# Designing a nanobody against a Methanoculleus DUF86 protein

The target is a DUF86 domain-containing protein from Methanoculleus.

Target sequence: MVLHALLVSIQASIDIANHLIAASSSRRPETYRESFAILCDEGLIPEDLSVQLSDLAGFRNVLVHLYCRLDLDEVYGVLQDDLPVVNRYRDLVRAMLRDRLLPE

Starting nanobody, numbered sequentially rather than by antibody convention: QLQLVESGGGLVQAGGSLRLSCTASGRTDSMGWFRQGPGKEREFVALIGYSGRRTYYADSVKGRFTISRDNAKNTLYLQMNSLKSEDTAVYYCAAWYDDVRYPEGYPYWGKGTRVTVSS

Predicted complex (target, then binder):
């Protein structure tokens, strides 16, 4: 159950990134990693966060398809250190929406 | 199609070390090592993100195995130290493709390299 919530949170982070890009840029990402790189290039997130989110997005795809082959308690334990990354991104997006950093 | 070629397997005494390599024919995102012991299902060993900064290990190998990658060479590594007889398996490289023409989520697999740890 907790692993599913984490996977949903990572997917939501990707979806938010693509929405922000569609609202502010003509660039079209070809990978999940590229989505966060575009946000970084446009100054919307810092580089360290872009790298961390990109790696998490790659791991989300691994986890979705290898779910039954992994020890979920071990994976969850490792990914708990990644929760601050997702939270920091969420807080940044909330601030952007409040401040209207992406006008039409 | 993405092709993965593993190397570095062999016979080693318990307590010894081996380094496995896997070279990919093209761009990759996440990569990992899996293994299949005699009569067992394929199991997770280690996983590494594109940047090399995020790694995950099965509990059975933590502290003994180190996954790394060299993106300039499209090569994945597994340094295996303090080997045990339980580590005897065929080790498989897995990689997720880094191209929108191939949906993320299903890994490509190498043919495997055999590691035998003698007691």
């Amino acid at each position: 159950m907790v692993l599913h919530a984490l996977l949903v949170s990572i997917q939501a982070s990707i979806d938010i990134a693509n929405h922000l890009i569609a609202a502010s840029s003509s660039r079209r990402p070809e990978t999940y990693r590229e989505s966060f790189a575009i946000l970084c290039d446009e100054g919307l997130i810092p580089e360290d966060l872009s790298v961390q989110l990109s790696d998490l997005a790659g791991f989300r795809n691994v986890l979705v398809h290898l779910y039954c082959r992994l020890d979920l308690d071990e994976v969850y334990g490792v990914l708990q250190d990644d929760l601050p990354v997702v939270n920091r991104y969420r807080d940044l997006v909330r601030a952007m929406l409040r401040d209207r950093l992406l006008p039409e | 199609q993405l092709q993965l070629v593993e190397s570095g397997g062999g016979l080693v005494q318990a307590g010894g070390s081996l380094r496995l390599s896997c070279t990919a024919s093209g761009r990759t995102d996440s990569m990992g090592w899996f293994r299949q012991g005699p009569g067992k299902e394929r199991e997770f060993v280690a996983l590494i993100g594109y940047s090399g900064r995020r790694t995950y290990y099965a509990d059975s190998v933590k502290g003994r195995f180190t996954i790394s990658r060299d993106n300039a060479k499209n090569t994945l590594y597994l340094q295996m130290n303090s080997l045990k007889s339980e580590d005897t398996a065929v080790y498989y490289c897995a990689a997720w493709y880094d191209d929108v023409r191939y949906p993320e989520g299903y890994p490509y697999w190498g043919k495997g390299t055999r590691v035998t740890v003698s007691s």

Every structure and binding effect described here is a computed prediction, not a measurement.

## The face around target Phe59 to Leu66

Can you tell me whether the binder replacements p.Ile48Trp, p.Asp98Tyr and p.Gly105Tyr affect binding? They seem to: predicted binding weakens. Binder Asp98 originally forms a salt bridge with target Arg33, which tyrosine cannot do. Binder Gly105 grazes target Asn61 and His65, while binder Ile48 has no stable partner. The new design cannot be placed reliably, so the cause is uncertain. The starting nanobody remains the reference, the best design so far, on which the next is built.

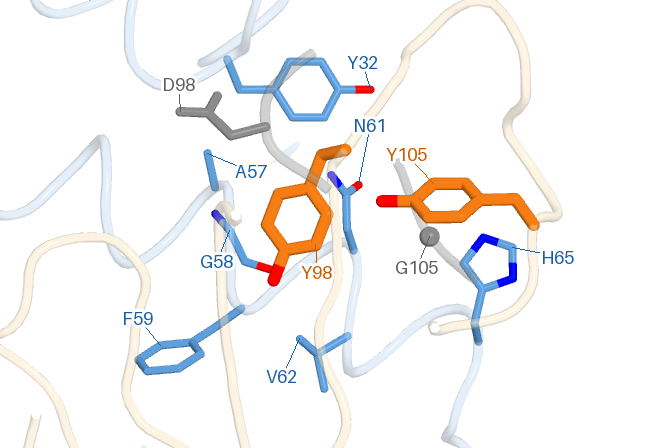
Replacements p.Asp98Tyr and p.Gly105Tyr, overlaid on the earlier pose near target Tyr32, Asn61 and His65, with old side chains gray, new ones orange and target residues blue. In every panel, a dashed line is a polar contact in that particular model; the description keeps to bonds found in a majority of the models.

May I ask whether p.Leu47Lys, p.Arg53Phe and p.Arg54Gln are bad news? Yes, predicted binding is far weaker. In the reference, binder Leu47 rests on target Phe59 and Val62, binder Arg54 pairs with target Asp82, and binder Arg53 only skims the surface. Putting charge on a hydrophobic patch while removing a salt bridge could be costly, though no dependable pose confirms this.

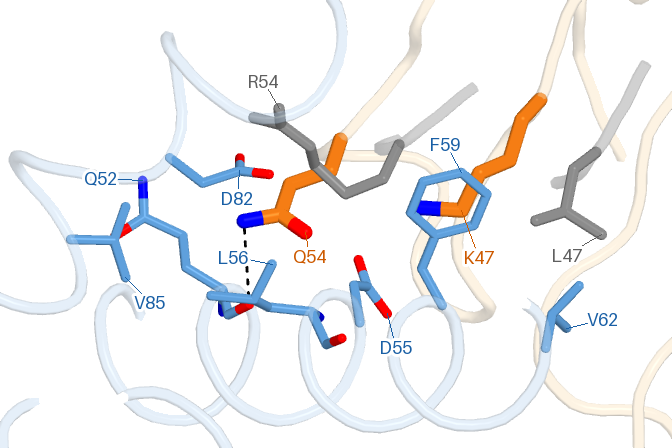
Replacements p.Arg54Gln and p.Leu47Lys with target Phe59, Val62 and Asp82.

Now p.Ser30Met, p.Trp96Gly and p.Gly105Phe: good idea or bad? Bad; predicted binding drops sharply. Binder Ser30 originally hydrogen-bonds to the backbone of target Gly58, and binder Trp96 covers target Val62 and Leu66. Glycine offers no such cover, and a ring at binder position 105 might crowd target His65. Without a reliable pose, these explanations remain guesses.

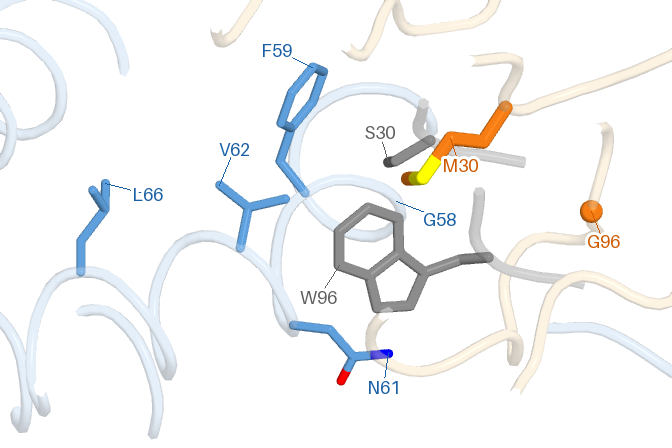
Replacements p.Ser30Met and p.Trp96Gly with target Gly58, Val62 and Leu66.

Do p.Tyr56His, p.Trp96Phe and p.Glu104Tyr affect binding? They seem to: predicted binding improves, and all three enter the reference. Binder Phe96 keeps target Val62 and Leu66 and adds Asn61 and His65. Where glutamate only leaned on target Asn61, binder Tyr104 lies against target Arg60 and Val64, hydrogen-bonds to Gln11 and Arg60, and bonds to His65 through its own backbone. These gains plausibly outweigh binder position 56 losing its hydrogen bond to target Asp82 and its contact with Leu79.

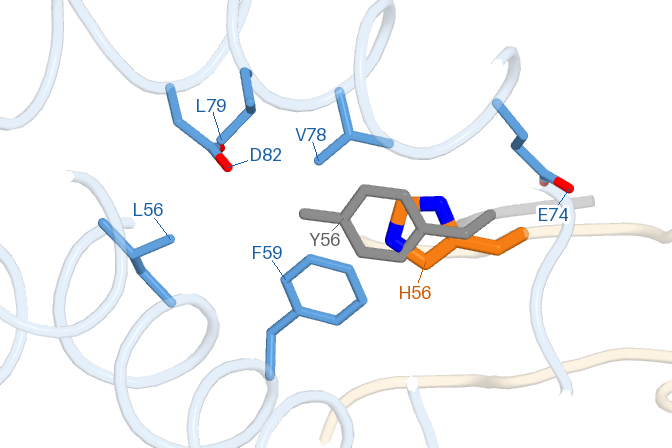
Replacement p.Tyr56His with target Phe59, Val78, Leu79 and Asp82.

Might I ask whether p.Gly49Ala, p.Tyr102Glu and p.Tyr106Lys are bad news? No, they are good news for predicted binding, and the reference takes all three. The methyl group of binder Ala49 meets target Asp55, which glycine hardly reached, perhaps filling a small gap. Binder position 102 has no stable partner either way, and binder Lys106 largely withdraws from target His65. No single replacement can be credited.

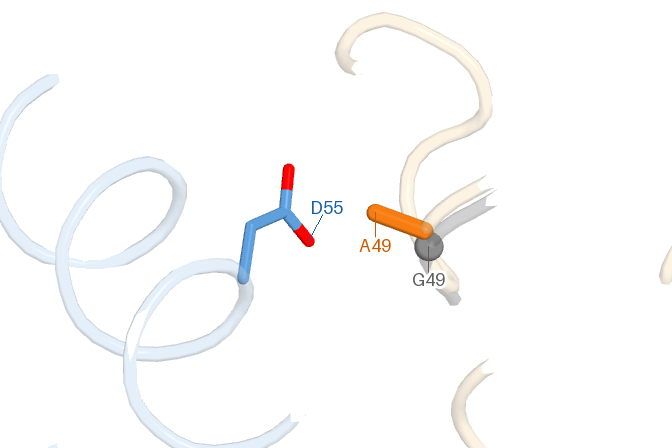
Replacement p.Gly49Ala with target Asp55.

## Around target Asn61, His65 and Tyr32

Take p.Tyr50Asp, p.His56Glu and p.Phe96Val: good idea or bad? Bad; modelled binding drops. Binder Asp50 gains a salt bridge to target Arg33, but the shorter binder Val96 loses target His65. Binder Glu56 still lies on target Phe59 and Val78, hydrophobic neighbors that probably suit a carboxylate poorly.

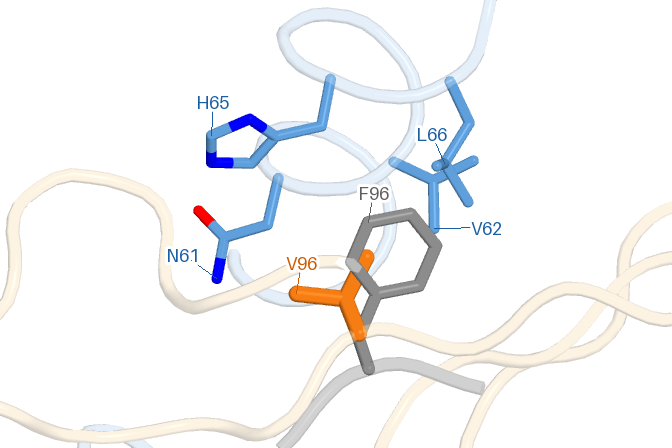
Replacement p.Phe96Val with target Asn61, Val62, His65 and Leu66.

Would you say p.Thr55Ile, p.Phe96Leu and p.Tyr104Lys affect binding? Apparently so: predicted binding weakens. Binder Leu96 loses target His65 and Leu66. Binder Lys104 gives up target Gln11 and Val64 and brings a positive charge beside target Arg60, where repulsion is likely. Binder position 55 makes no lasting contact before or after.

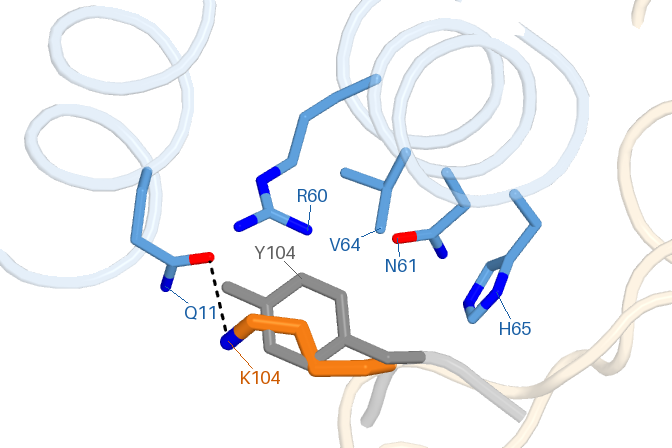
Replacement p.Tyr104Lys with target Gln11, Arg60 and Val64.

Are p.His56Tyr, p.Asp98Asn and p.Gly105Thr bad news, if I may ask? Yes, binding is predicted to weaken. Binder Asn98 and Thr105 each gain a hydrogen bond to target Asn61, and binder Tyr56 keeps histidine's partners. The cost may lie nearby, as binder Phe96 slips off target His65 and binder Tyr104 loses its bond to target Gln11.

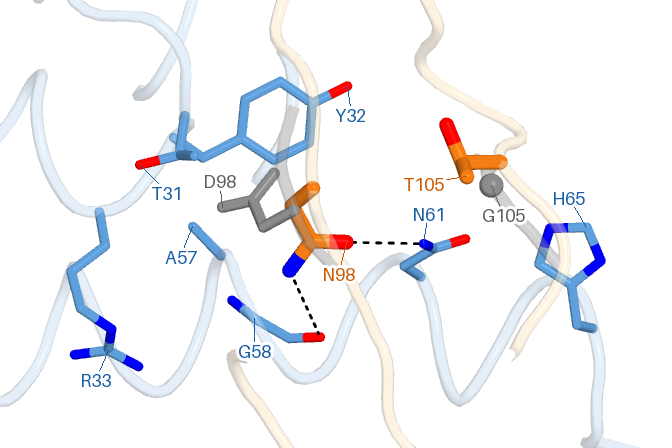
Replacements p.Asp98Asn and p.Gly105Thr with target Tyr32, Asn61 and His65.

How about p.Arg27Phe, p.Asp29Leu and p.Asp98Ser: good idea or bad? Bad; computed binding falls steeply. Binder Phe27 removes a like charge beside target Arg33, while binder Leu29 trades a salt bridge with that arginine for contact with target Gly58. Binder Ser98 bonds to target Asn61 but loses target Thr31 and the hydrogen bond to Tyr32's backbone. Binder Arg54 and His56 also leave target Phe59, so the damage may be widely spread.

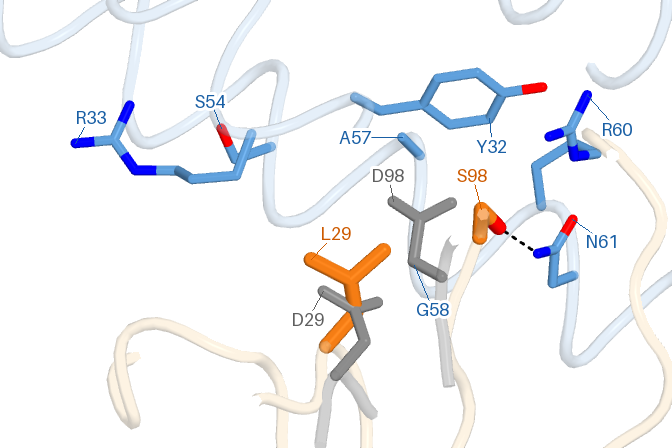
Replacements p.Asp98Ser and p.Asp29Leu with target Tyr32, Arg33, Gly58 and Asn61.

Can you tell whether p.Ser30Phe, p.Ala49Tyr, p.Phe96Tyr and p.Pro107Asn affect binding? They seem to: predicted binding weakens greatly. Binder Phe30 reaches target Val62 and Leu66, which binder Tyr96 gives up while hydrogen-bonding to target Asn61. Binder Tyr49 reaches target Phe59 as binder Leu47 and Arg54 lose it, and binder Asn107 retains target His65. The added rings may be displacing useful neighbors.

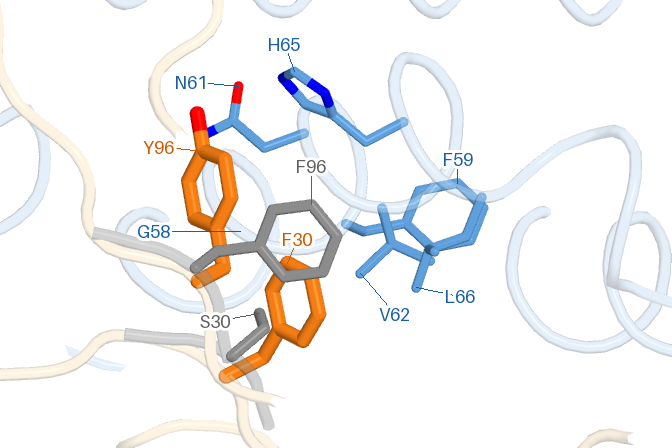
Replacements p.Phe96Tyr and p.Ser30Phe with target Asn61, Val62 and Leu66.

May I ask whether p.Arg54Val, p.His56Arg and p.Tyr104Pro spell bad news? Yes, predicted binding declines. The salt bridge to target Asp82 passes from binder position 54 to binder Arg56, which also pairs with target Asp81 but leaves Phe59. Binder Pro104 keeps its backbone bond to target His65 yet loses Gln11 and Val64, suggesting that tyrosine's reach and hydroxyl matter.

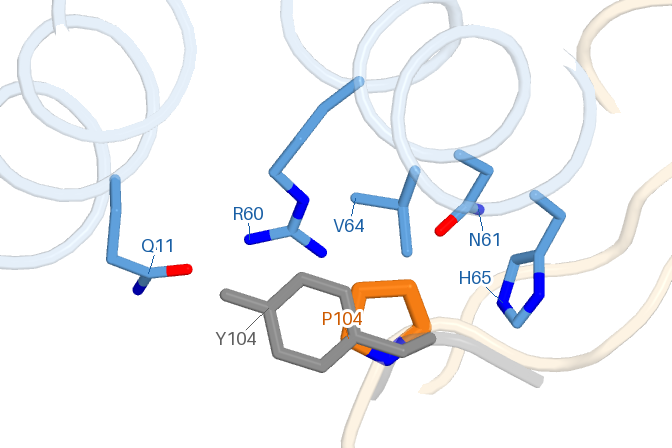
Replacement p.Tyr104Pro with target Gln11, Val64 and His65.

Consider p.Thr28Ile, p.Phe96Pro, p.Asp98Trp and p.Pro103Asp: good idea or bad? Bad; expected affinity drops. Binder Trp98 stays against target Tyr32 but loses the bond to its backbone, and binder Asp103 abandons proline's contact with the same residue. Binder Pro96 loses target Leu66. Any of these could contribute, whereas binder position 28 had little contact to lose.

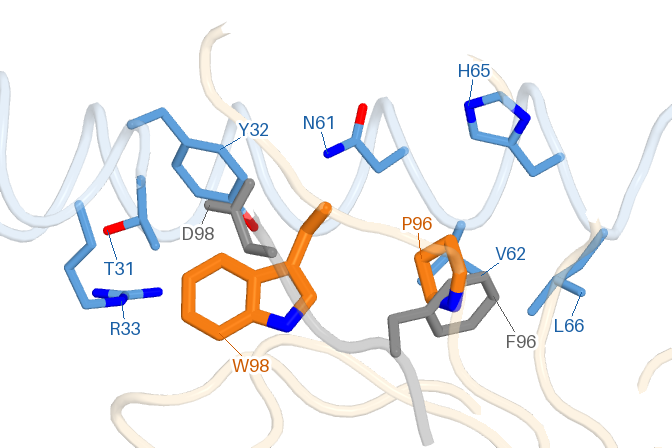
Replacements p.Phe96Pro and p.Asp98Trp with target Thr31, Tyr32 and Leu66.

## Target Glu30 to Arg33 and the neighboring helix

Do p.Tyr50Trp, p.Phe96Trp, p.Val100Tyr and p.Gly105Pro change binding? They appear to: modelled binding weakens. Binder Tyr100 adds target Asn18 and Pro29 to valine's contacts, binder Pro105 adds target Asn61, and binder Trp50 stays on target Arg33. Binder Trp96, however, retains only target Val62. Extra contact along the loop may not repay a poorer fit on the helix.

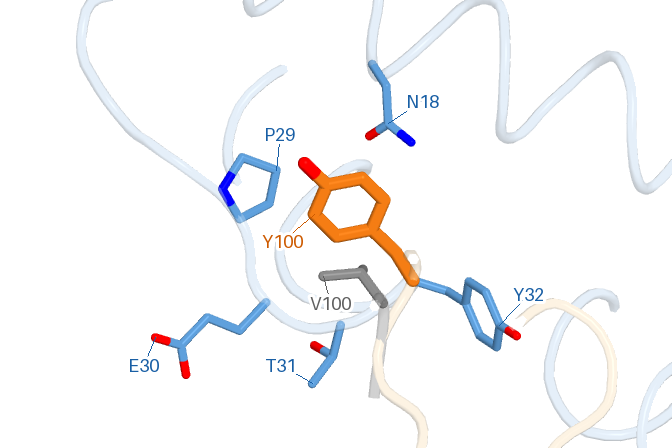
Replacement p.Val100Tyr with target Asn18 and Pro29 to Tyr32.

Would you mind telling me whether p.Tyr50Asp, p.Asp99Arg and p.Pro107Phe are bad news? They are: predicted binding falls. Binder Asp50 again pairs with target Arg33, but binder Arg99, like the aspartate before it, only brushes target Glu30. Binder Phe107 trades target His65 for Leu66, which binder Phe96 loses, so the two rings may compete.

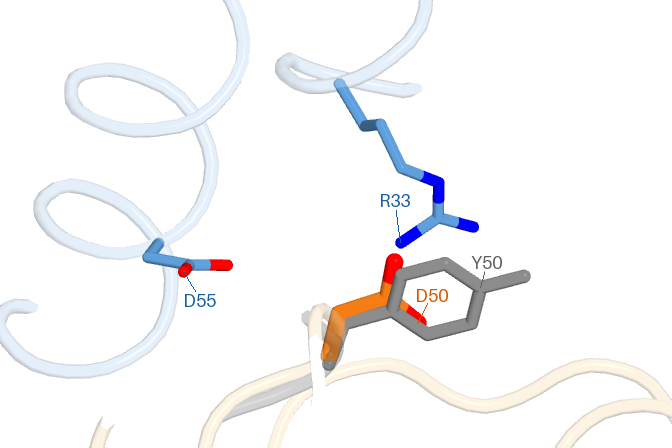
Replacement p.Tyr50Asp with target Arg33 and Asp55.

And p.Asp29Tyr, p.Tyr50Phe and p.Arg54Lys: good idea or bad? Bad; computed binding drops. Binder Tyr29 exchanges the salt bridge to target Arg33 for broad packing and hydrogen bonds to the backbones of target Ser54 and Gly58. Binder Phe50 keeps target Arg33, and binder Lys54 pairs with target Asp81 as well as Asp82. These contacts do not readily explain the decline.

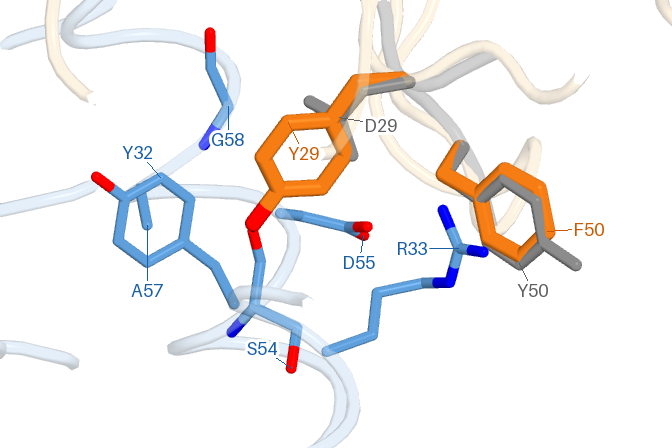
Replacements p.Asp29Tyr and p.Tyr50Phe with target Arg33, Ser54 and Gly58.

Tell me, do p.Arg27Tyr, p.Asp29Ser, p.Phe96Tyr and p.Asp99Asn affect binding? They seem to: predicted binding weakens. Binder Tyr27 settles on target Thr31 and Arg33, and binder Asn99 remains peripheral. Binder Ser29 surrenders the salt bridge with almost no packing in return, while binder Tyr96 loses target Leu66. Either loss could contribute.

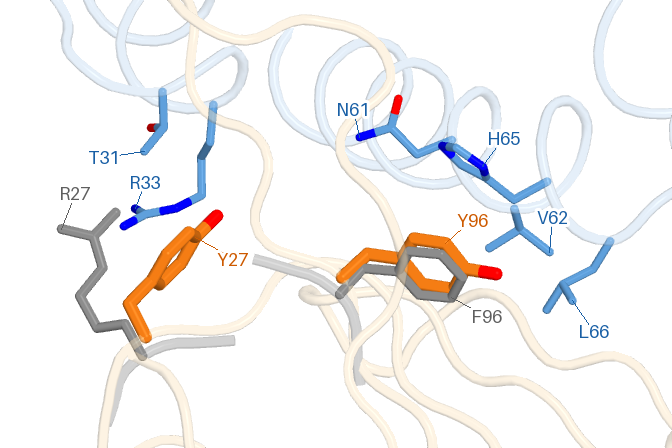
Replacements p.Phe96Tyr and p.Arg27Tyr with target Thr31, Arg33 and Leu66.

May I ask whether p.Ser30Val, p.Phe96Ile and p.Pro107Leu are bad news? No, neither good nor bad: predicted binding holds about steady, and the reference stays. Binder Ile96 loses target Val62 and Leu66. However, binder Val30 now rests on target Gly58 and Val62, and binder Leu107 and Trp109 reach target Leu66. Hydrophobic neighbors seem able to share this job.

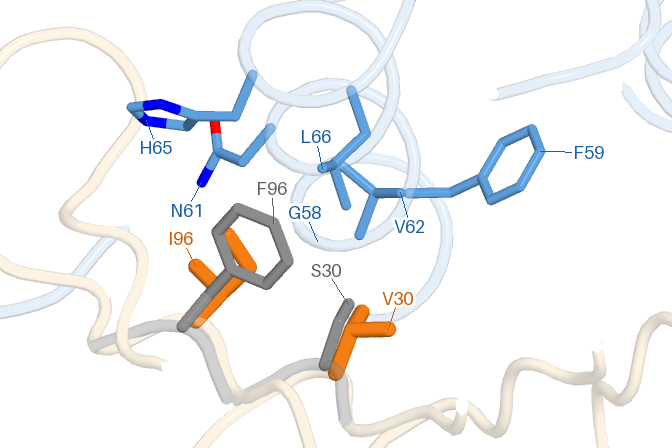
Replacements p.Phe96Ile and p.Ser30Val with target Gly58, Val62 and Leu66.

What of p.His56Tyr, p.Phe96Trp, p.Pro103Gly and p.Lys106Tyr: good idea or bad? Bad; modelled binding drops. Binder positions 56 and 106 keep their partners, but binder Trp96 loses target His65. Binder Gly103 scarcely reaches target Tyr32, where proline sat, and its flexibility may also loosen the binder's loop.

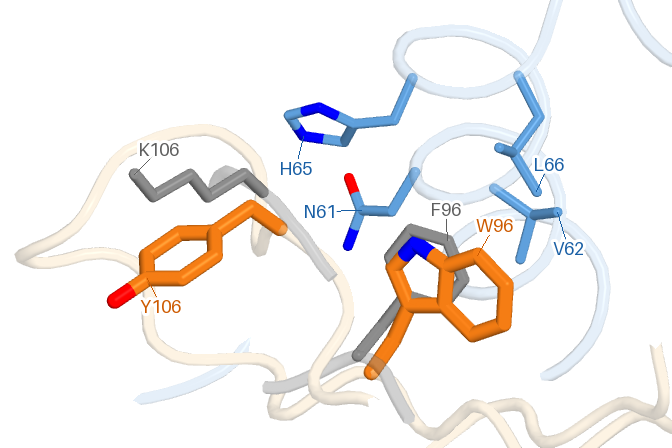
Replacements p.Phe96Trp and p.Lys106Tyr with target Asn61, Val62, His65 and Leu66.

Can you say whether p.Arg27Ser, p.Asp29Trp, p.Ser30Ile and p.Tyr50Trp affect binding? They seem to: predicted binding improves, and all four join the reference. Binder Ser27 removes a like charge near target Arg33, against which binder Trp50 takes tyrosine's place. Binder Trp29 trades the salt bridge for packing on target Tyr32, Ala57 and Gly58. Binder Ile30 covers target Gly58, Phe59 and Val62, which serine only grazed. Fuller hydrophobic contact and less repulsion probably help together, perhaps aided by a new salt bridge between binder Glu41 and target Arg69.

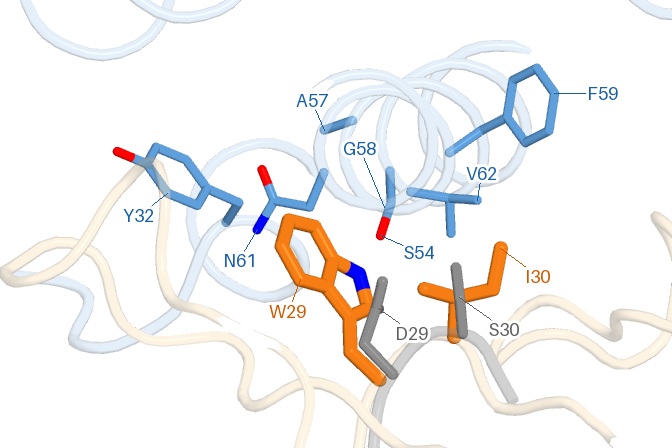
Replacements p.Asp29Trp and p.Ser30Ile with target Tyr32, Ala57, Gly58 and Val62.

## The whole interface

This last design is the best overall. It is predicted to bind far better than the starting nanobody, with moderate confidence in the modelled interface.

Final sequence: QLQLVESGGGLVQAGGSLRLSCTASGSTWIMGWFRQGPGKEREFVALIAWSGRRTHYADSVKGRFTISRDNAKNTLYLQMNSLKSEDTAVYYCAAFYDDVREPYGKPYWGKGTRVTVSS

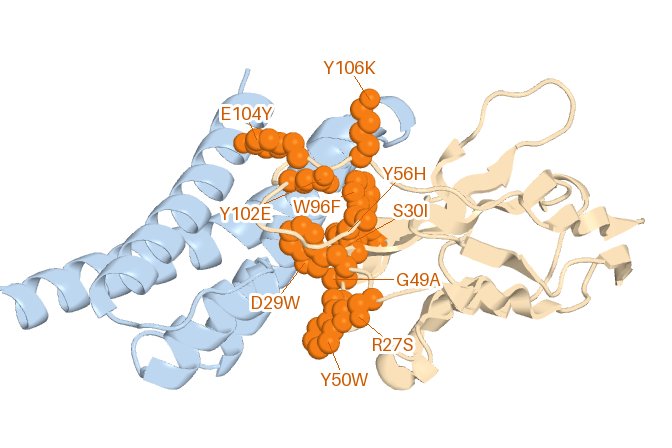
The final complex, with the target pale blue, the binder pale orange and side chains that differ from the start as orange spheres.

So what does this target want? The predictions favor hydrophobic cover along its helix from Ala57 to Leu66, supplied by binder Trp29, Ile30, Leu47, Phe96 and Pro107. Of the side chains tried at binder position 96, only phenylalanine spans target Asn61, Val62, His65 and Leu66, although isoleucine is tolerated alongside larger aliphatic neighbors.

Around that core, they favor an aromatic ring with a hydroxyl at binder position 104, reaching target Gln11, Arg60 and Val64, and a small side chain at binder position 49. Binder Asp98, Val100 and Pro103 hold the region around target Tyr32, an aromatic residue at binder position 50 rests on target Arg33, and positively charged binder Arg54 pairs with target Asp82.

They disfavor charge against target Phe59 and Val62 from binder position 47 or 56, positive charge beside target Arg33 or Arg60, and bulky rings that displace existing contacts. Because every design changes several residues at once, each of these preferences remains an inference.